Scientist: The target is the nucleoid-associated protein YbaB from Actinomycetes.

Its sequence is: MAEFDIGREADRLAQEMDRAGERARAQFERSGPITGRAQTGDGAITVEVVPGGKLKNVKLTPYALRSAPEVIAQQIVELANQATRRAGDRMYQTLAPALGDGQLRSMGYEPVPDDEDGYRR

The starting minibinder is: SNEALDKLTFFEIRIDDDVDDPDDVLDVAMDNVMKQVKKNKLSKEVQDEVKEIKKEVKKLMKKYGLSANEVVTAVLKLYMKLMKKAFA

Here is the predicted structure of the unmutated complex.
């Protein structure tokens, strides 16, 4: 470290990126496959998606029959949207310790949203 | 919900991660629906009506170019209409 060397600094950066990648993979393996899940307040409908929003699982209980079919369809769409956001948040939370915010943003992930507007005290 | 309510399943569609094509998703969704109808010992009349759901969803797919998620939603919507009539 007696003299600055662009090649050595680039090698150091590459090693840091490799270690971050190894940590991210280890974190992902420890947490298992990443999905997002959402359900109605009464538990009648539960939806699970993979990152990107493709439906992986849709589960209905008998309580779902209390709603009109059009309402059930609208609820599935809304739950899928909620589950998709949650899958993205979980992907971010799983990878952030290993990769850092800057690298996650370059991959297209965003920080986990704050709580609702109501409390910033 | 408690564990007992979590085990109550009226209907479940499970789509494997490698099934992306809407036609394949339709096949998986309809297999799940028919399995559930048979598990619940619903009548042959209901089973025949379930088979019509697949034909109707195929028509929608050709007319509107449905995505995989829209196929699942269409199947569930028609299935729920049938179930509400069957349990009315």
């Amino acid at each position: 470290m007696a003299e600055f060397d662009i090649g050595r600094e680039a090698d150091r950066l590459a090693q840091e990126m490799d270690r971050a990648g190894e940590r991210a993979r280890a974190q992902f393996e420890r947490s298992g496959p990443i999905t997002g899940r959402a359900q109605t307040g009464d538990g009648a409908i539960t939806v699970e998606v993979v990152p990107g929003g493709k439906l992986k699982n849709v589960k209905l209980t008998p309580y779902a029959l209390r709603s009109a079919p059009e309402v059930i369809a609208q609820q599935i769409v809304e739950l899928a949207n909620q589950a998709t956001r949650r899958a993205g948040d979980r992907m971010y939370q799983t990878l952030a310790p290993a990769l850092g915010d800057g690298q996650l943003r370059s991959m297209g992930y965003e920080p986990v949203p704050d709580d609702e507007d109501g409390y910033r005290r | 919900s408690n564990e007992a309510l979590d085990k109550l399943t009226f209907f479940e569609i499970r789509i494997d991660d490698d099934v992306d094509d809407p036609d394949d998703v339709l096949d998986v969704a309809m297999d799940n629906v028919m399995k559930q109808v048979k598990k619940n010992k619903l009548s042959k009349e209901v089973q025949d009506e379930v088979k019509e759901i697949k034909k109707e969803v195929k028509k929608l797919m050709k007319k509107y170019g449905l995505s995989a998620n829209e196929v699942v939603t269409a199947v569930l919507k028609l299935y729920m209409k049938l179930m509400k009539k069957a349990f009315a």

All structures and effects on binding here come from computation rather than experiment.

What does K84Y, in the binder's fourth helix, do?

Colleague: It underperforms the starting design in silico. Binder K84 hydrogen-bonds to the backbone of target L65 and S67 and rests against P69. Tyrosine keeps only the P69 contact, which suggests that a ring is a poor substitute for a flexible side chain that can reach backbone carbonyls.

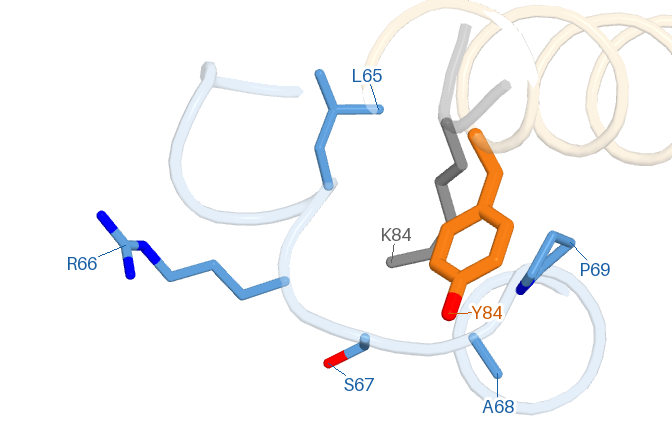
Binder K84Y, with the old side chain in gray, the new one in orange and target residues L65 to P69 in blue. These views use one predicted model apiece and draw its polar contacts as dashes; the text goes by what most predictions agree on, which may be fewer bonds.

Scientist: What about N69V, earlier in that helix?

Colleague: It is predicted to impair binding severely. Binder N69 hydrogen-bonds to the backbone of target G53 and L55. Valine's side chain cannot make such bonds, which may be why the variant has no reliable placement on the target.

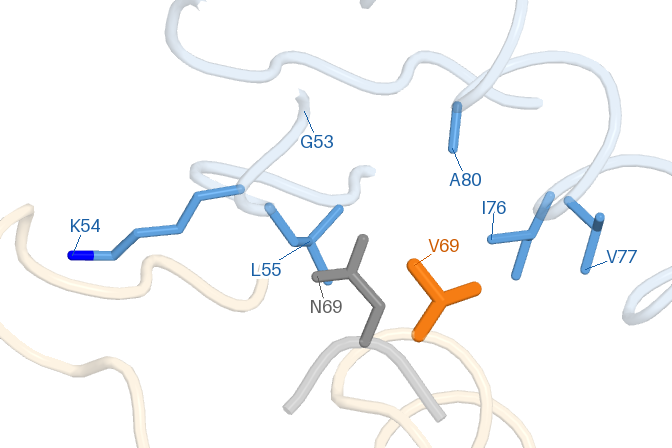
Binder N69V near target G53, K54 and L55.

Scientist: And L5Y in the binder's first helix, together with K77Y in the fourth?

Colleague: The pair underperforms in silico. Binder Y5 reaches target P62, where leucine had no consistent partner. Y77 keeps the lysine's contacts with target P69 and E70 and adds a hydrogen bond to E70. Binder M80 loses touch with target A64, but the contacts don't clearly explain the result.

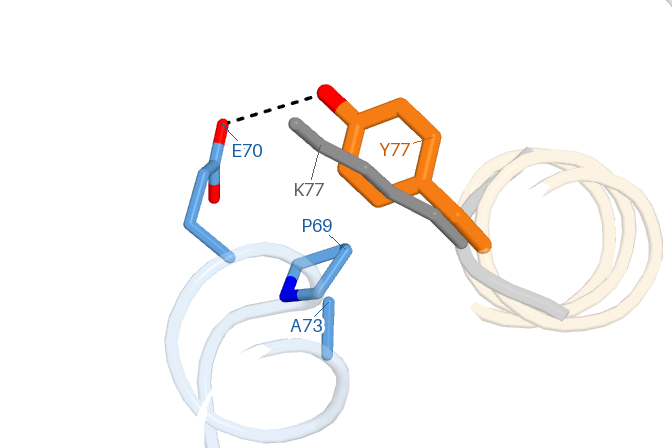
Binder K77Y beside target P69, E70 and A73.

Scientist: How does K81W fare, a turn further along the binder's fourth helix?

Colleague: This change is predicted to impair binding. Both side chains lie against target P69, but only lysine forms a salt bridge with target E70. The extra bulk apparently does not make up for the lost charge pairing.

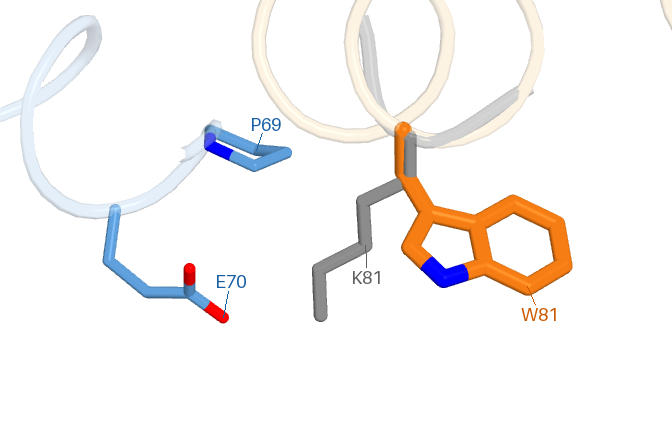
Binder K81W with target P69 and E70.

Scientist: What if binder K77 becomes isoleucine, K77I, on its own?

Colleague: It underperforms by a wide margin in silico. The lysine lies along target P69 and E70, while the variant yields no dependable complex to inspect. A short, branched side chain may fit this helical site poorly, and it offers nothing polar to the nearby glutamate.

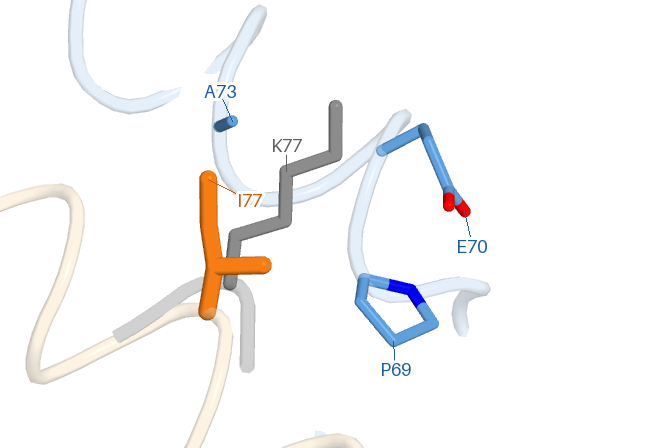
Binder K77I near target P69, E70 and A73.

Scientist: What happens with F10D, in the loop before the binder's first strand?

Colleague: It is predicted to improve binding, and the variant becomes the working design. Binder F10 touched target T61, P62 and L65 and made a backbone hydrogen bond with L60. Of these, aspartate keeps only T61, but it gains a salt bridge with target K59, while binder L5 and M83 now cover target L65. The new charge pair and the rearranged packing may both contribute.

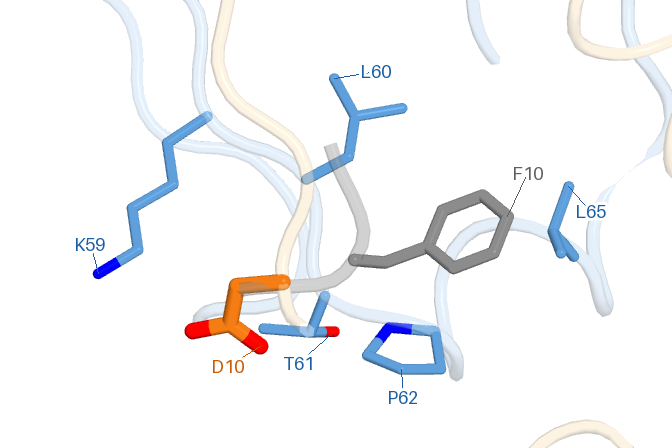
Binder F10D among target K59, L60, T61, P62 and L65.

Scientist: With D10 in place, what does E12M do in the binder's first strand?

Colleague: A large impairment of binding is predicted. Binder E12 lies against target N57 and hydrogen-bonds to it. With methionine no convincing bound arrangement emerges, so that polar contact may help hold the strand in position.

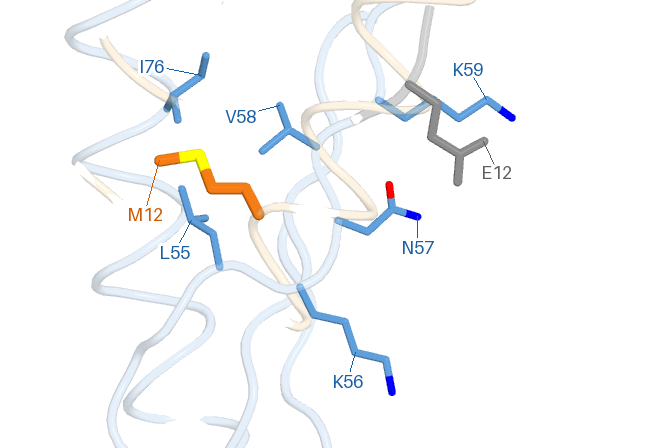
Binder E12M, laid onto the earlier design's pose, near target K56, N57, V58 and K59.

Scientist: How about T9W and D17L, in the binder loops flanking that strand?

Colleague: Together they underperform the working design in silico. Binder T9 only grazed target P62, whereas tryptophan sits against P62 and Y63. L17 trades a backbone hydrogen bond to target K54 and a salt bridge with K56 for packing against L55 and K56 and a backbone bond with K56. Target K59 also switches its salt bridge from binder D10 to E12. This reshuffling may cost more than it gains, though neither change can be singled out.

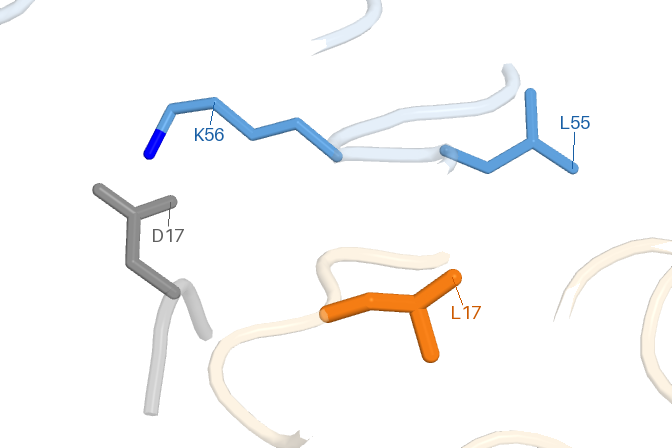
Binder D17L by target L55 and K56, with the old binder laid onto the new pose.

Scientist: And I15K, within the binder's first strand?

Colleague: That variant underperforms badly in silico and cannot be placed with confidence. Binder I15 pairs with target K56 through the backbone, which lysine could also do, so the contact alone is no explanation. A positive charge may be unwelcome near target K54 and K56.

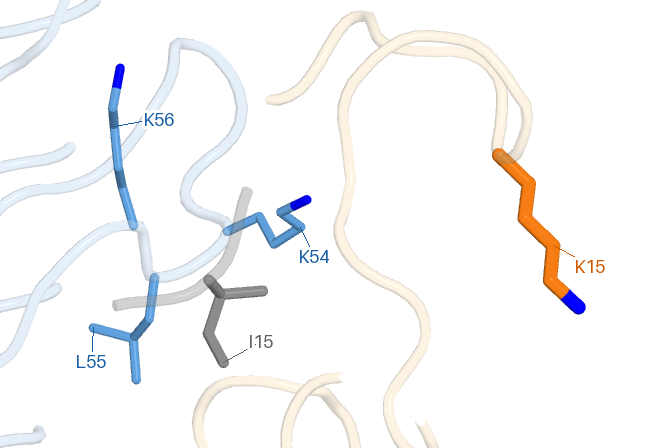
Binder I15K, laid onto the earlier design's pose, beside target K54, L55 and K56.

Scientist: Back in the binder's fourth helix, what do K81R and K84F do together?

Colleague: They are predicted to impair binding greatly. Binder R81 preserves the salt bridge with target E70, but F84 loses the hydrogen bonds to the backbone of target L65 and S67. Packing also thins at binder T73, L76 and K77. The loss at position 84 echoes K84Y, although the arginine may share the blame.

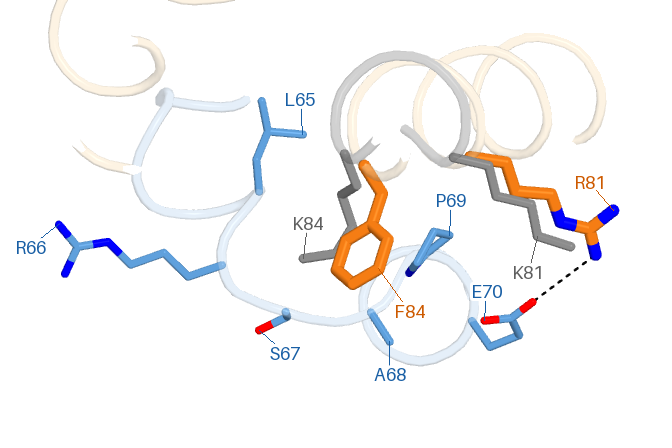
Binder K81R and K84F alongside target residues L65 to E70.

Scientist: What comes of D17G with D20Y, in the loop after the binder's first strand?

Colleague: In silico, the variant underperforms heavily, and its bound position is uncertain. In the working design, binder D17 forms a salt bridge with target K56, and D20 with target K54. Removing both acids probably leaves those lysines without charge partners, and glycine may also loosen the loop.

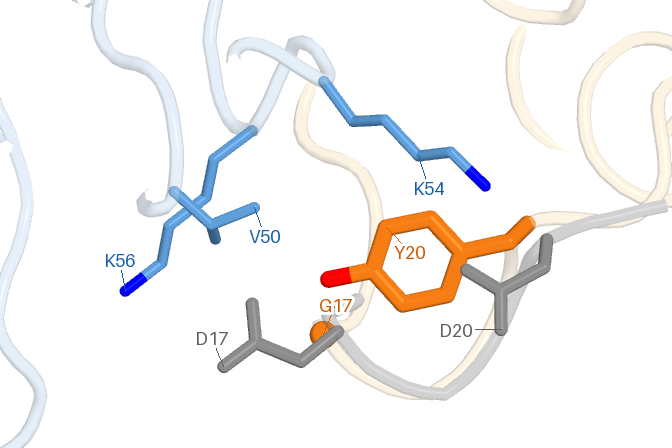
Binder D17G and D20Y near target V50, K54 and K56.

Scientist: What about R14T in the binder's first strand, with L76I in its fourth helix?

Colleague: This variant outperforms the working design in silico, so both changes are carried forward with D10. Binder R14 only brushed target K56 and N57. Threonine hydrogen-bonds to N57, as the backbone of binder I13 now does too. Binder I76 keeps the leucine's contacts with target V58 and I76 and adds L60. Threonine suits strands and removes a positive charge near the target's lysines, while isoleucine may fit the hydrophobic patch better. Either or both could be responsible.

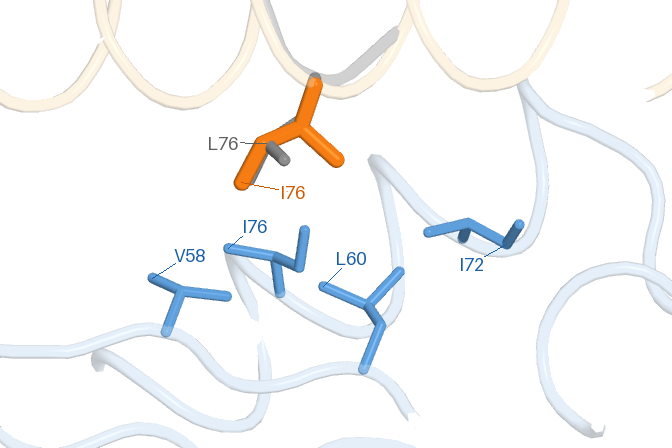
Binder L76I against target V58, L60, I72 and I76.

Scientist: How does K84R compare, near the end of the binder's fourth helix?

Colleague: Predicted binding is essentially unchanged, so the lysine stays. Arginine keeps the hydrogen bonds to the backbone of target L65 and S67 and also reaches that of R66. This fits a preference for a long, positively charged donor, with no evident benefit from the added bond.

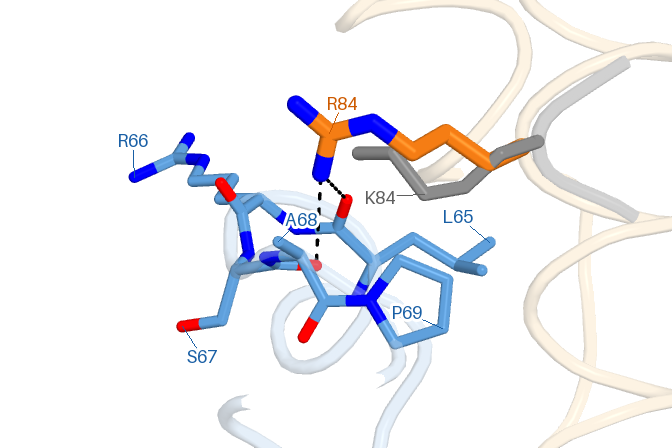
Binder K84R with target residues L65 to P69.

Scientist: And F11Y in the binder's first strand, combined with M80F in the fourth helix?

Colleague: The pair roughly matches the working design in silico and is not kept. Binder Y11 retains the backbone pairing with target L60 and adds packing there. F80 keeps methionine's contacts with target L60, L65 and I72 but loses P69. Elsewhere the binder's strand gains packing, while its helix loses polar contacts with target E70 and S67, so the effects may cancel.

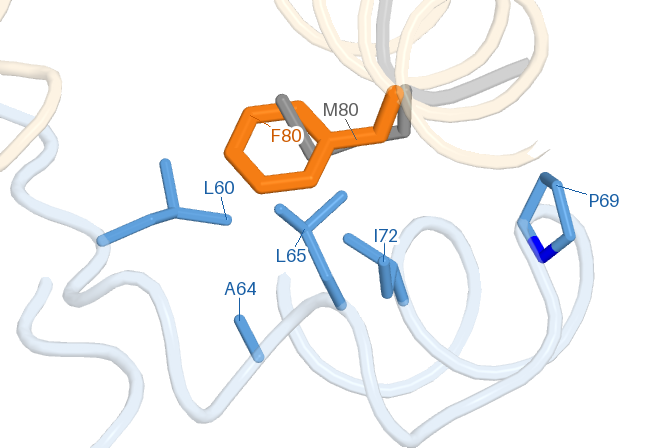
Binder M80F among target L60, A64, L65, P69 and I72.

Scientist: What does binder F11Y do alone?

Colleague: It also performs about the same in silico, and F11 stays. The backbone bond with target L60 persists, and binder E12 and I13 gain packing against target K59 and V58, respectively. The position seems to work mainly through its backbone, which would make the added hydroxyl unimportant.

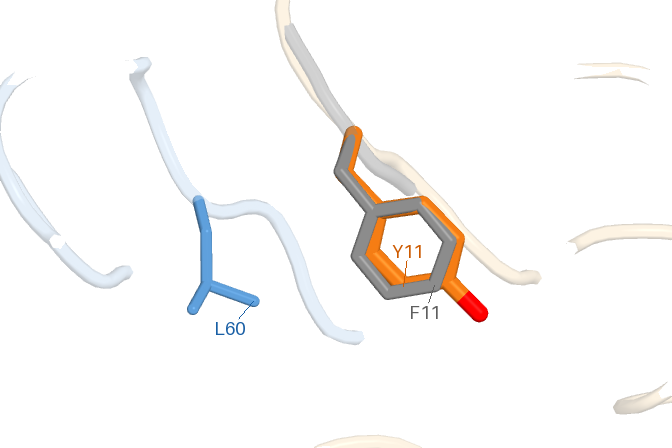
Binder F11Y next to target L60.

Scientist: What about D10Y in the binder's loop, with I15F in the strand that follows?

Colleague: Predicted binding holds about level, and neither change is adopted. Binder Y10 gives up the salt bridge with target K59 and makes the contacts F10 had with L60, T61, P62 and L65. F15 keeps the backbone pairing with target K56. The salt bridge therefore seems dispensable in this combination, though it is unclear whether tyrosine is as good as aspartate or F15 compensates.

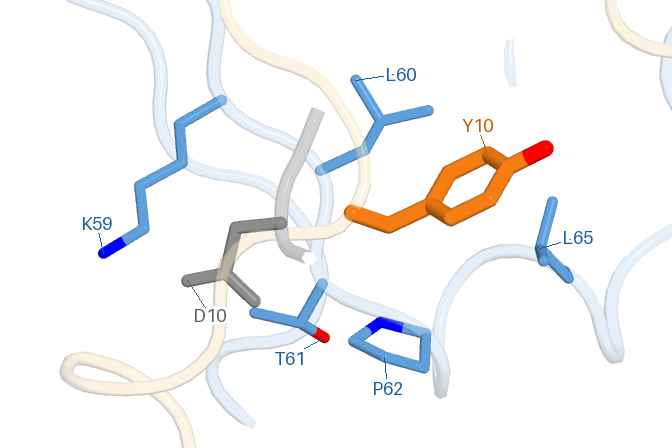
Binder D10Y among target K59, L60, T61, P62 and L65.

Scientist: Which design is best overall?

Colleague: The one carrying F10D, R14T and L76I. It far outperforms the starting design in silico, and its interface is predicted with confidence.

Its sequence is: SNEALDKLTDFEITIDDDVDDPDDVLDVAMDNVMKQVKKNKLSKEVQDEVKEIKKEVKKLMKKYGLSANEVVTAVIKLYMKLMKKAFA

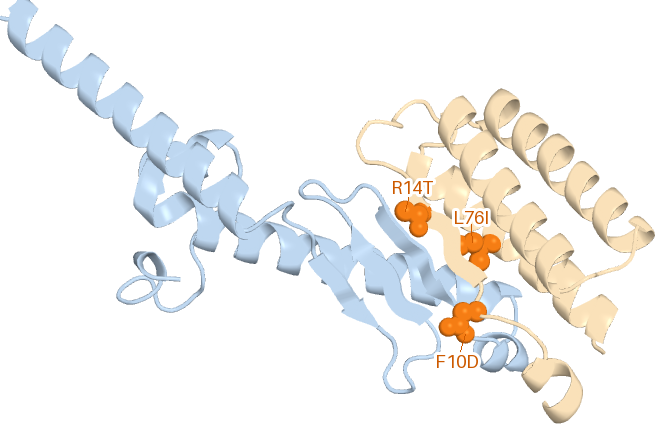
The whole final complex, with the target in pale blue, the binder in pale orange and the side chains that differ from the start as orange spheres.

Scientist: So what does this target want from a binder?

Colleague: The predictions favor a strand paired with the target's own, through the backbones of binder F11, I13 and I15 opposite target L60, V58 and K56. Polar side chains at binder 12 and 14 engage target N57. Acids at binder 10, 17 and 20 meet target K59, K56 and K54, although tyrosine at 10 is tolerated alongside F15.

They also favor a helix that lays hydrophobic residues at binder 72, 76, 80 and 83 across target L55, V58, L60, L65, I72 and I76. Hydrogen-bonding side chains anchor its ends to the target's backbone: asparagine at binder 69, and lysine or arginine at 84. Between them, binder K77 and K81 suit target P69 and E70.

The predictions argue against aromatic rings at binder 81 or 84, a lysine at 15, and removing the acids at 17 and 20 together. They likewise disfavor nonpolar replacements for binder E12, N69 or K77, each of which is expected to weaken binding sharply.